User: The target is an Apea-like HEPN domain-containing protein from Amycolatopsis thailandensis: MLPMSDEVDGRPVPEQYEHLLEELNLDDHLTREVYAYFGLAAYLASVIEHGLVNIIVLSRVAEARAGKTPITSDPWESSFKKTFGQLVHRFTKLSGDEERKLQEDLARCLTQRNFLIHGYWRERAETVMSQNGKLMMLEELSEMHQDIRQLNEEVDRVTFDIGESLGVSREAAEAEYQRMLGSVAE

The starting minibinder has 68 residues: RRRYKPFSEEWRDDGFEDILRLLLNYKLTIVLIYLVVDDDYDDDDGDDDDTKALLYYVKKQLSKLFGI

Folding the sequences together gives this model.
Amino acid sequence: MLPMSDEVDGRPVPEQYEHLLEELNLDDHLTREVYAYFGLAAYLASVIEHGLVNIIVLSRVAEARAGKTPITSDPWESSFKKTFGQLVHRFTKLSGDEERKLQEDLARCLTQRNFLIHGYWRERAETVMSQNGKLMMLEELSEMHQDIRQLNEEVDRVTFDIGESLGVSREAAEAEYQRMLGSVAE
Amino acid sequence: RRRYKPFSEEWRDDGFEDILRLLLNYKLTIVLIYLVVDDDYDDDDGDDDDTKALLYYVKKQLSKLFGI
């Protein structure tokens, strides 16, 4: 972030306008923060999408291990072709009633993600033009960050529950991951 | 007193964890699948075609992740 200069177009700013420049500098800073907060919200929703892909792939491995569904294509490639909505739908079909709250939370996340991507800037076009509007946007985006982080914890839980059912603990996977990192670093 | 958390503080407190979570979930799931499939391949005389296909796909993912 570049600091605000006491000059505009190379000419010194009259002292009577210093408070106006401080307000403009704050307003410019808040605009950048709104974009950053929006970017983080979109990123966190993408993390949910990747978590759902992980669950779907793990479920396919479990089905193949049980002899129920042969592996005929790359399960990562087929899962990455799905929309977020298709991933949420697939999770709902894979999971049972004990995961009803998570299913509902994922449906809300899908609605939020679609709003962020397809409607947010249209619906906030006037809001972003004022300092108070920017502050409201920062607050709502921060609430989205917190909600999506909490949701990611539950998605992680399901992932490692499936892993345990396949005979691999979180600790074993973490140890092998660190072993692989150490092997590459050499 | 601020009504929001500046992005630099947000990144410092939560941004590293967010990046790690995405990479960790994706990579850990692939490693998890590798451990399952590799054990089946070594010991299992069952459905060899499915196990071989899974081992191929998971090794392809590991190559992307670790450059091996």
């Amino acid at each position: 972030m570049l600091p605000m200069s006491d000059e505009v177009d190379g000419r010194p700013v009259p002292e009577q306008y210093e408070h106006l420049l401080e307000e403009l500098n704050l307003d410019d800073h808040l605009t950048r923060e709104v974009y950053a907060y929006f970017g983080l919200a979109a990123y966190l929703a993408s993390v949910i999408e990747h978590g759902l892909v992980n669950i779907i792939v793990l479920s396919r491995v479990a089905e193949a291990r049980a002899g129920k569904t042969p592996i005929t294509s790359d399960p990562w490639e087929s899962s990455f072709k799905k929309t977020f909505g298709q991933l949420v739908h697939r999770f709902t079909k894979l999971s049972g009633d004990e995961e009803r709250k998570l299913q509902e939370d994922l449906a809300r996340c899908l609605t939020q993600r679609n709003f962020l991507i397809h409607g947010y800037w249209r619906e906030r076009a006037e809001t972003v033009m004022s300092q108070n509007g920017k502050l409201m946007m920062l607050e709502e985006l921060s609430e989205m960050h917190q909600d999506i982080r909490q949701l990611n914890e539950e998605v992680d839980r399901v992932t490692f529950d499936i892993g345990e059912s396949l005979g691999v603990s979180r600790e074993a996977a973490e140890a092998e991951y660190q072993r692989m990192l150490g092997s590459v670093a050499e | 007193r601020r009504r929001y958390k500046p992005f630099s503080e947000e990144w410092r407190d939560d941004g590293f964890e967010d990046i790690l979570r995405l990479l960790l979930n994706y990579k850990l799931t692939i490693v998890l699948i590798y451990l399952v499939v590799d054990d089946d391949y070594d010991d299992d005389d069952g459905d060899d075609d499915d196990t071989k296909a899974l081992l191929y796909y998971v090794k392809k993912q590991l190559s992307k992740l670790f450059g091996i």

Where does it sit?

Advisor: On a mostly helical surface. Binder helix 1 runs from target Y37 and Y43 past L58 and F160 to V168 and Y177. Helix 2 covers the target's I71 loop, W76 and M180. All structures and binding effects here are computed, not measured.

User: Each step starts from the best design so far, the reference. What is the expected effect of I33Y with Q61M?

Advisor: They are expected to diminish binding greatly, so the start remains the reference. Binder I33 nestles against target V57, L58 and W76, and binder Q61 also meets W76. The variant cannot be placed reliably. Tyrosine may crowd that hydrophobic patch, but neither swap is tested alone.

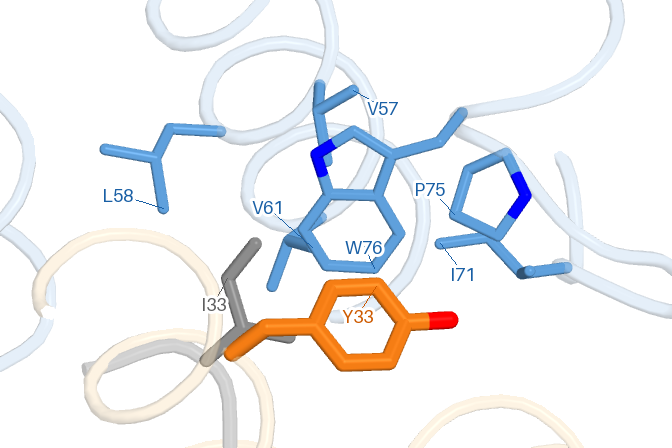
I33Y beside target V57, L58 and W76, with the old side chain gray, the new one orange and target residues blue. Throughout, dashed lines are the polar contacts of just the one model drawn; some don't hold up in repeat predictions, and the text doesn't count them.

User: Does K27Q weaken or strengthen the binder's grip?

Advisor: It strengthens the predicted grip, giving a new reference. In helix 1, lysine only rests against target Y177, while glutamine keeps that contact and adds a hydrogen bond to it. A neutral amide apparently suits this tyrosine better.

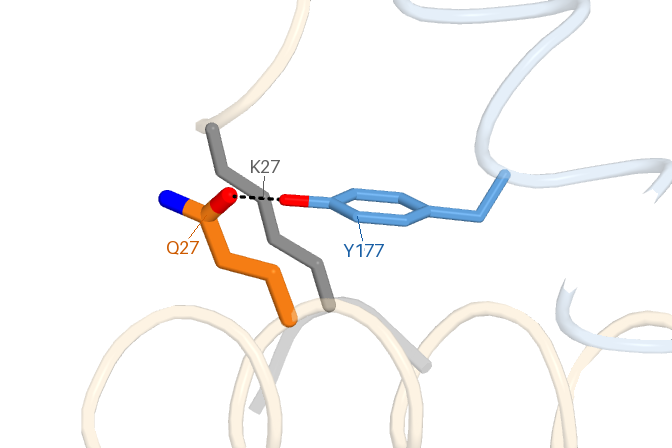
K27Q beside target Y177.

User: Is L22F with D39K and A53K an improvement or a regression?

Advisor: A predicted improvement, and all three carry forward. Binder L22 touches target V47, whereas the larger phenylalanine also reaches Y43 and H50. In helix 2, K53 adds a hydrogen bond to the target's I71 backbone. Binder 39 only grazes the target either way. The aromatic packing and new bond both plausibly help.

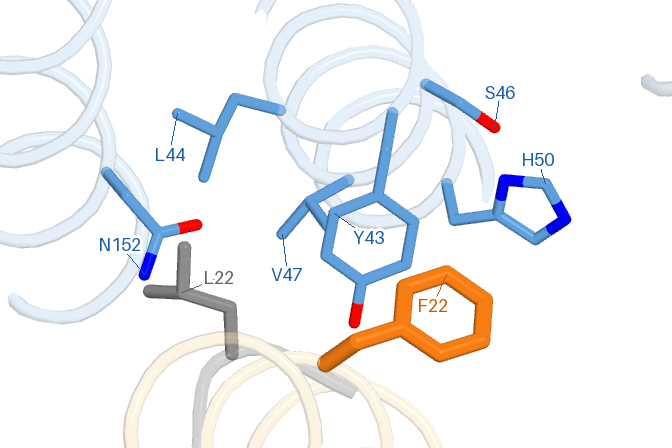
L22F beside target Y43, V47 and H50.

User: Do F7G, V31Y and V58Y make the binder less effective?

Advisor: Yes, far less effective in the prediction, so they are dropped. Binder F7 lies against target A36 and Y37, V31 against target E176 and Y177, and V58 against target W76. No dependable pose emerges afterward. Glycine removes packing and can loosen a helix, and tyrosines may not fit where valines do.

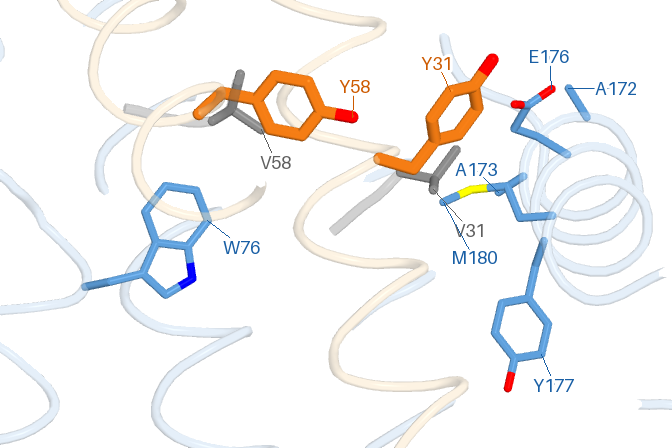
V31Y and V58Y among target W76, E176, Y177 and M180.

User: How does L62I change affinity?

Advisor: Predicted affinity is about unchanged, so leucine stays. Both isomers touch target M180 from helix 2, suggesting that this contact tolerates either branching pattern.

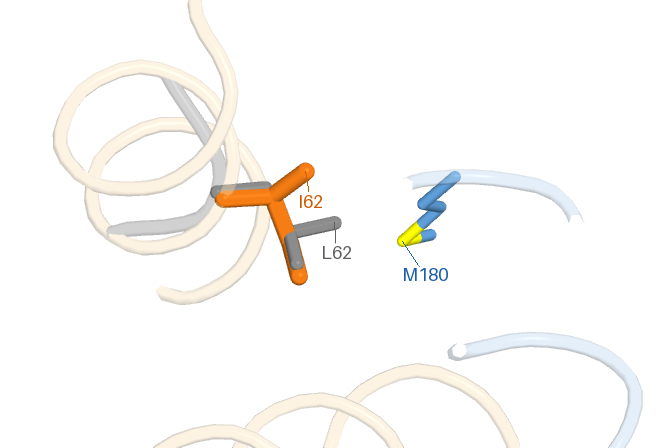
L62I beside target M180.

User: What effect is expected from K5L?

Advisor: Essentially none on predicted binding, and the reference stands. Binder K5, in the opening loop, has a backbone hydrogen bond with target Y37, while leucine makes no lasting contact. Binder F22 trades target Y43 for L44, R149 and N152, which may compensate.

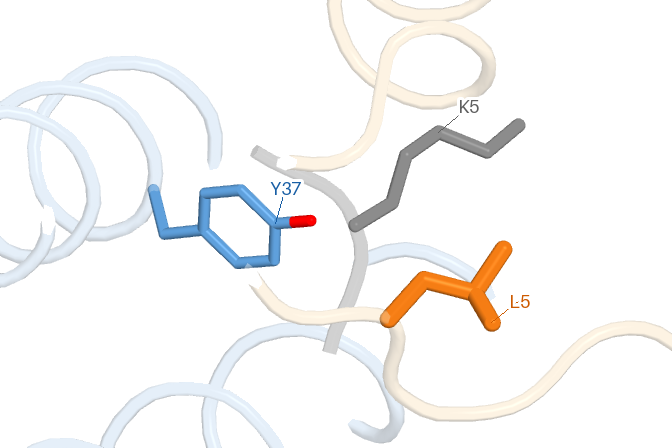
K5L beside target Y37.

User: Do R21Q and K39R weaken or strengthen the grip?

Advisor: Neither, the modelled grip is much the same, and they are not kept. In helix 1, Q21 gives up arginine's contact with target N152, while R39 gains a hydrogen bond to the target's G167 backbone. These may cancel, or both may matter little.

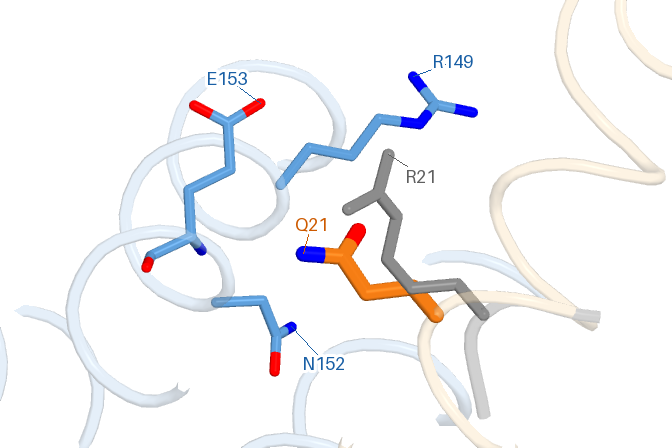
R21Q near target R149, N152 and E153.

User: Is Y4I with D40F an improvement or a regression?

Advisor: A computed improvement, and it becomes the reference. Binder D40 forms a salt bridge with target R65. Phenylalanine instead lies against V61, R65 and L166, while binder D43 takes over the bridge. In the opening loop, I4 keeps target L135 and L138 but loses L30. Covering the hydrophobic patch is the likelier benefit, though the swaps come together.

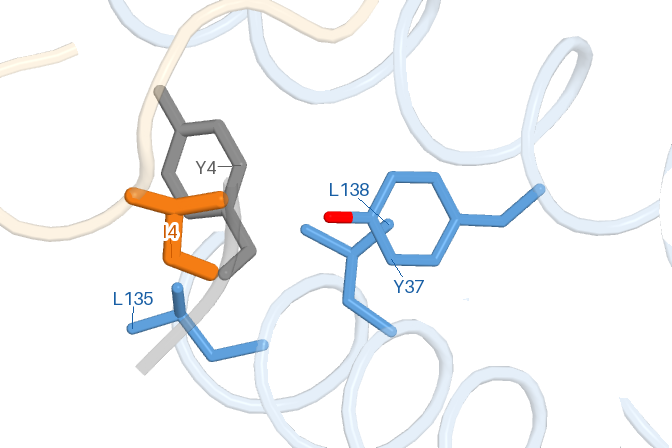
Y4I near target Y37, L135 and L138, with the old binder laid onto the new pose.

User: Do Y34K and D48N make the binder less effective?

Advisor: No, it is predicted to be about equally effective, so the reference holds. Binder 34, in helix 1, exchanges packing against target M180 for a salt bridge with E176, possibly an even trade. Binder loop position 48 has no stable contact in either form.

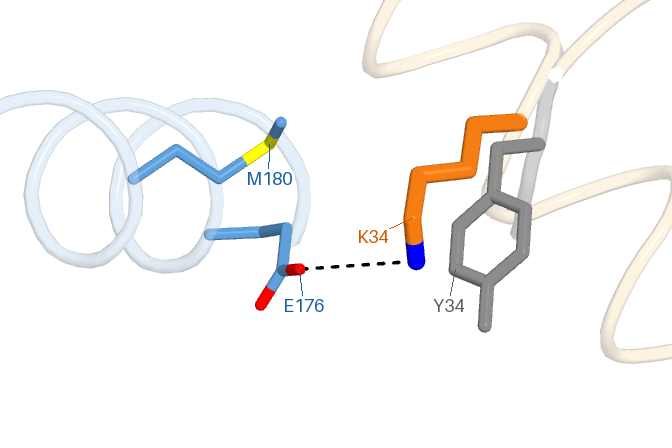
Y34K beside target E176 and M180.

User: How do D14E, R21K and N25R change affinity?

Advisor: They lower predicted affinity and are dropped. These helix 1 positions previously have little contact. Now E14 forms a salt bridge with target R149, K21 with target E153, and R25 with target E153 and D156. However, binder D50 and K53 lose their hydrogen bonds to the target's I71 backbone, which may outweigh the added charge pairs.

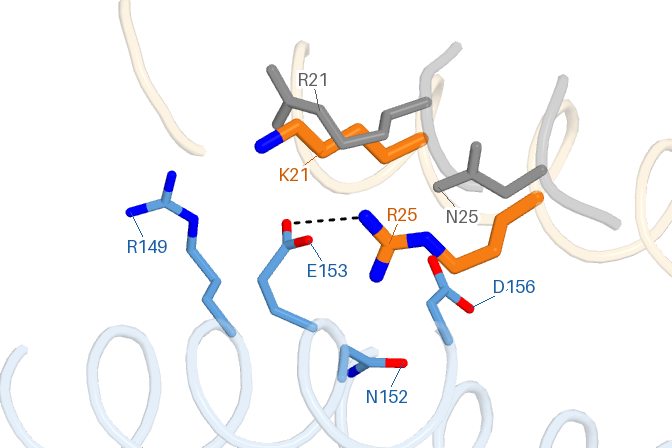
N25R and R21K near target E153 and D156.

User: What is the expected effect of R1M, D48N and Q61R?

Advisor: Binding is expected to stay level, so none is kept. Binder R61 retains glutamine's contact with target W76 and pairs with E77, but binder K60 loses its own bridge to E77, so the interaction seems merely to change hands. Binder M1 and N48 go from no stable contact to brushing the target.

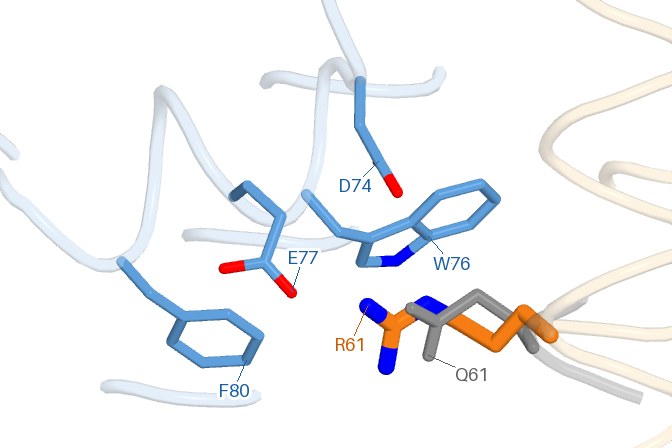
Q61R beside target W76 and E77.

User: Do R2K, D14E and N25R weaken or strengthen the grip?

Advisor: They weaken the predicted grip and are set aside. Binder 2 loses its salt bridge with target E22, while E14 settles against target R149 and R25 pairs with target E153. Binder F22 also loses target Y43 and H50. Both steps combining D14E and N25R shed contacts elsewhere, though neither swap is isolated.

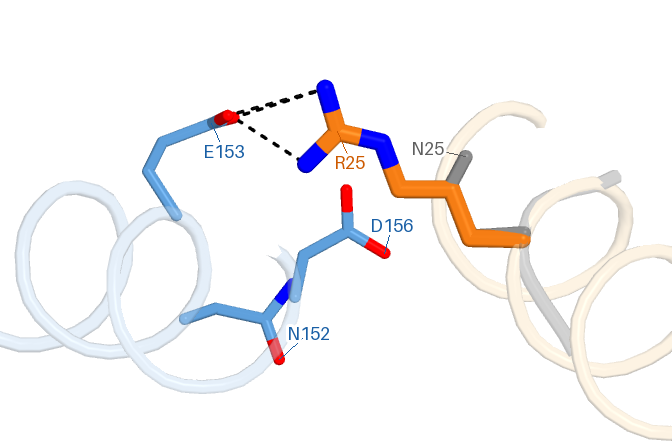
N25R near target N152, E153 and D156.

User: Is R2I with Y57F and F66V an improvement or a regression?

Advisor: A predicted regression, so the reference stays. In helix 2, F66 spans target Y177, M180, L181 and V184, but valine reaches only M180. Binder F57 keeps tyrosine's contacts along target S73 to P75, and I2 trades the bridge with target E22 for contact with L135. Shrinking position 66 is a plausible cause, but unproven.

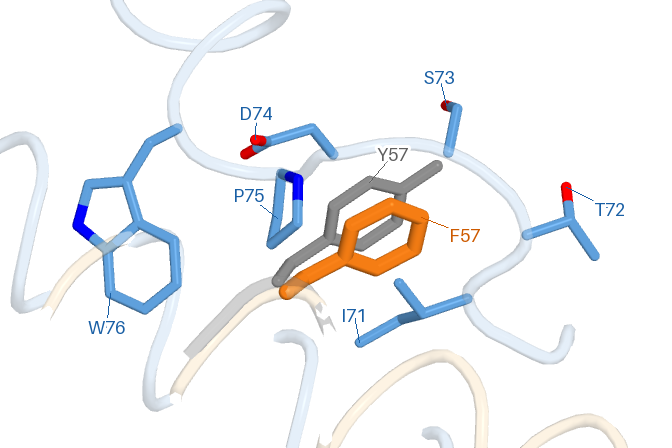
Y57F beside target T72, S73, D74 and P75.

User: Does L28M make the binder less effective?

Advisor: No, about equally effective as modelled, and leucine remains. From helix 1, both side chains touch target F160, E174 and Y177, though methionine loses A173. A hydrophobic residue of roughly this size appears sufficient.

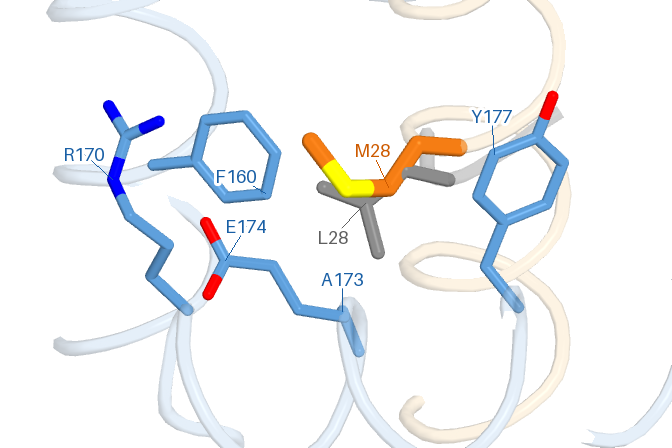
L28M among target F160, A173, E174 and Y177.

User: How do F22W and K60E change affinity?

Advisor: They lower computed affinity and are discarded. Binder W22 keeps target Y43 and V47 but loses H50. Binder K60 pairs with target E77, whereas glutamate breaks that bridge and puts negative charge near target D74. Repulsion, a poorer ring fit or both could be responsible.

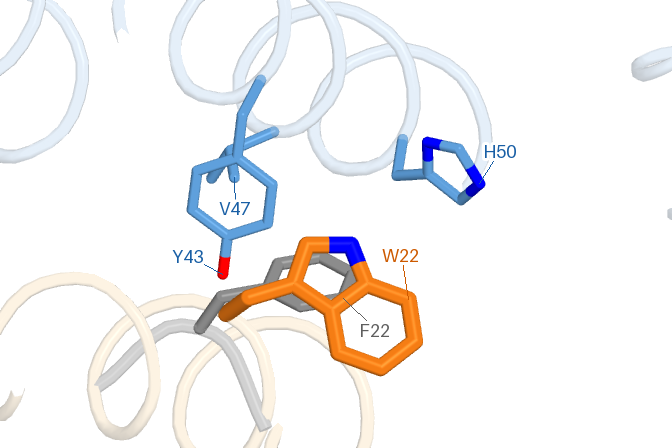
F22W beside target Y43, V47 and H50.

User: What effect is expected from S8D with D48N?

Advisor: They are expected to enhance binding, and both join the reference. Binder S8, early in helix 1, skims target E33, while aspartate has no lasting contact. Binder N48 only brushes target A64 and R65. The contacts do not explain the gain, and earlier steps containing D48N come out level.

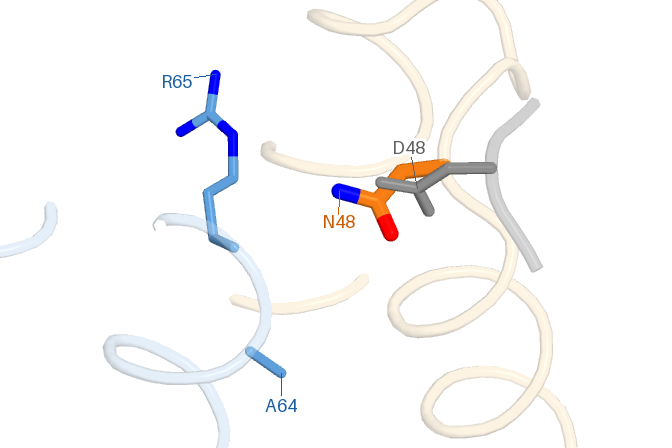
D48N near target A64 and R65.

User: Do F40D and L54M weaken or strengthen the grip?

Advisor: They weaken the modelled grip, so neither stays. Binder D40 regains its bridge with target R65 but gives up the ring's packing against V61 and L166. In helix 2, M54 keeps leucine's contacts and adds target W76. Together with the earlier D40F step, this suggests that hydrophobic coverage at 40 matters.

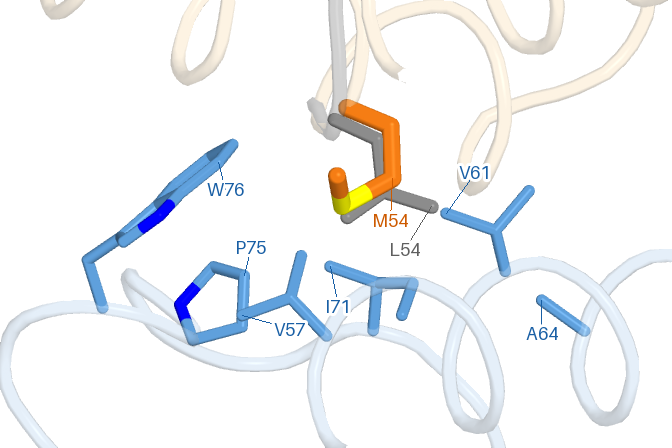
L54M among target V61, I71, P75 and W76.

User: Is R2K with N25R and T29I an improvement or a regression?

Advisor: Neither, it is predicted to perform on par, and the reference stands. Binder I29 keeps threonine's contact with target N54 and adds T159 and F160. Binder R25 gains a bridge with target D156 but approaches the positive R170, which may offset the gains. Binder 2 has no stable contact before or after.

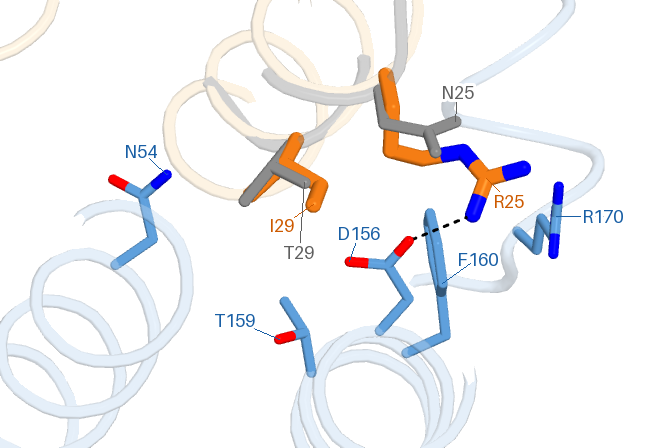
T29I and N25R among target N54, D156, T159, F160 and R170.

User: Which design is best overall?

Advisor: The one carrying Y4I, S8D, L22F, K27Q, D39K, D40F, D48N and A53K, predicted to bind far better than the start: RRRIKPFDEEWRDDGFEDILRFLLNYQLTIVLIYLVVDKFYDDDDGDNDDTKKLLYYVKKQLSKLFGI

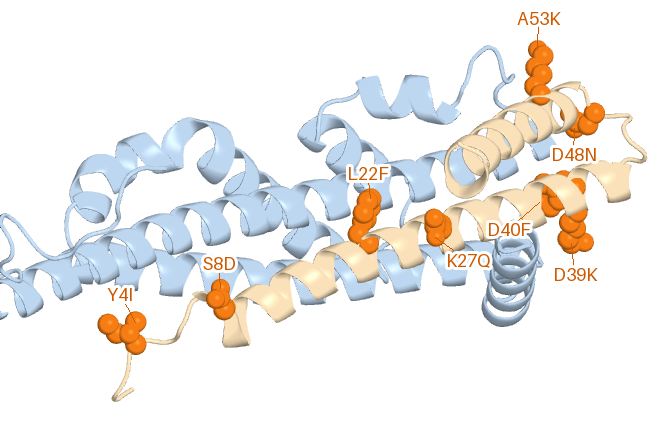
The whole final complex, with the target pale blue, the binder pale orange and side chains that differ from the start as orange spheres.

User: What does this target want from a binder?

Advisor: The predictions favor a long hydrophobic face on helix 1, with binder L28, V31, L32 and I33 at its center. At either end, they favor designs with phenylalanine: at 22 against target Y43, V47 and H50, and at 40 against target V61 and L166. Glutamine at 27, bonding to target Y177, is the only gain isolated by a single swap.

On helix 2, the favored designs have K53 bonding to the target's I71 backbone, a positive charge near target E77, an aliphatic residue at 62 and a large ring at 66 over target M180.

With the caution that these swaps come in groups, the predictions argue against tyrosine at binder 31, 33 or 58, glycine at 7, tryptophan at 22, acids at 40 or 60, and valine at 66. Extra salt bridges from binder 14, 21 and 25 bring no predicted gain in the combinations tried.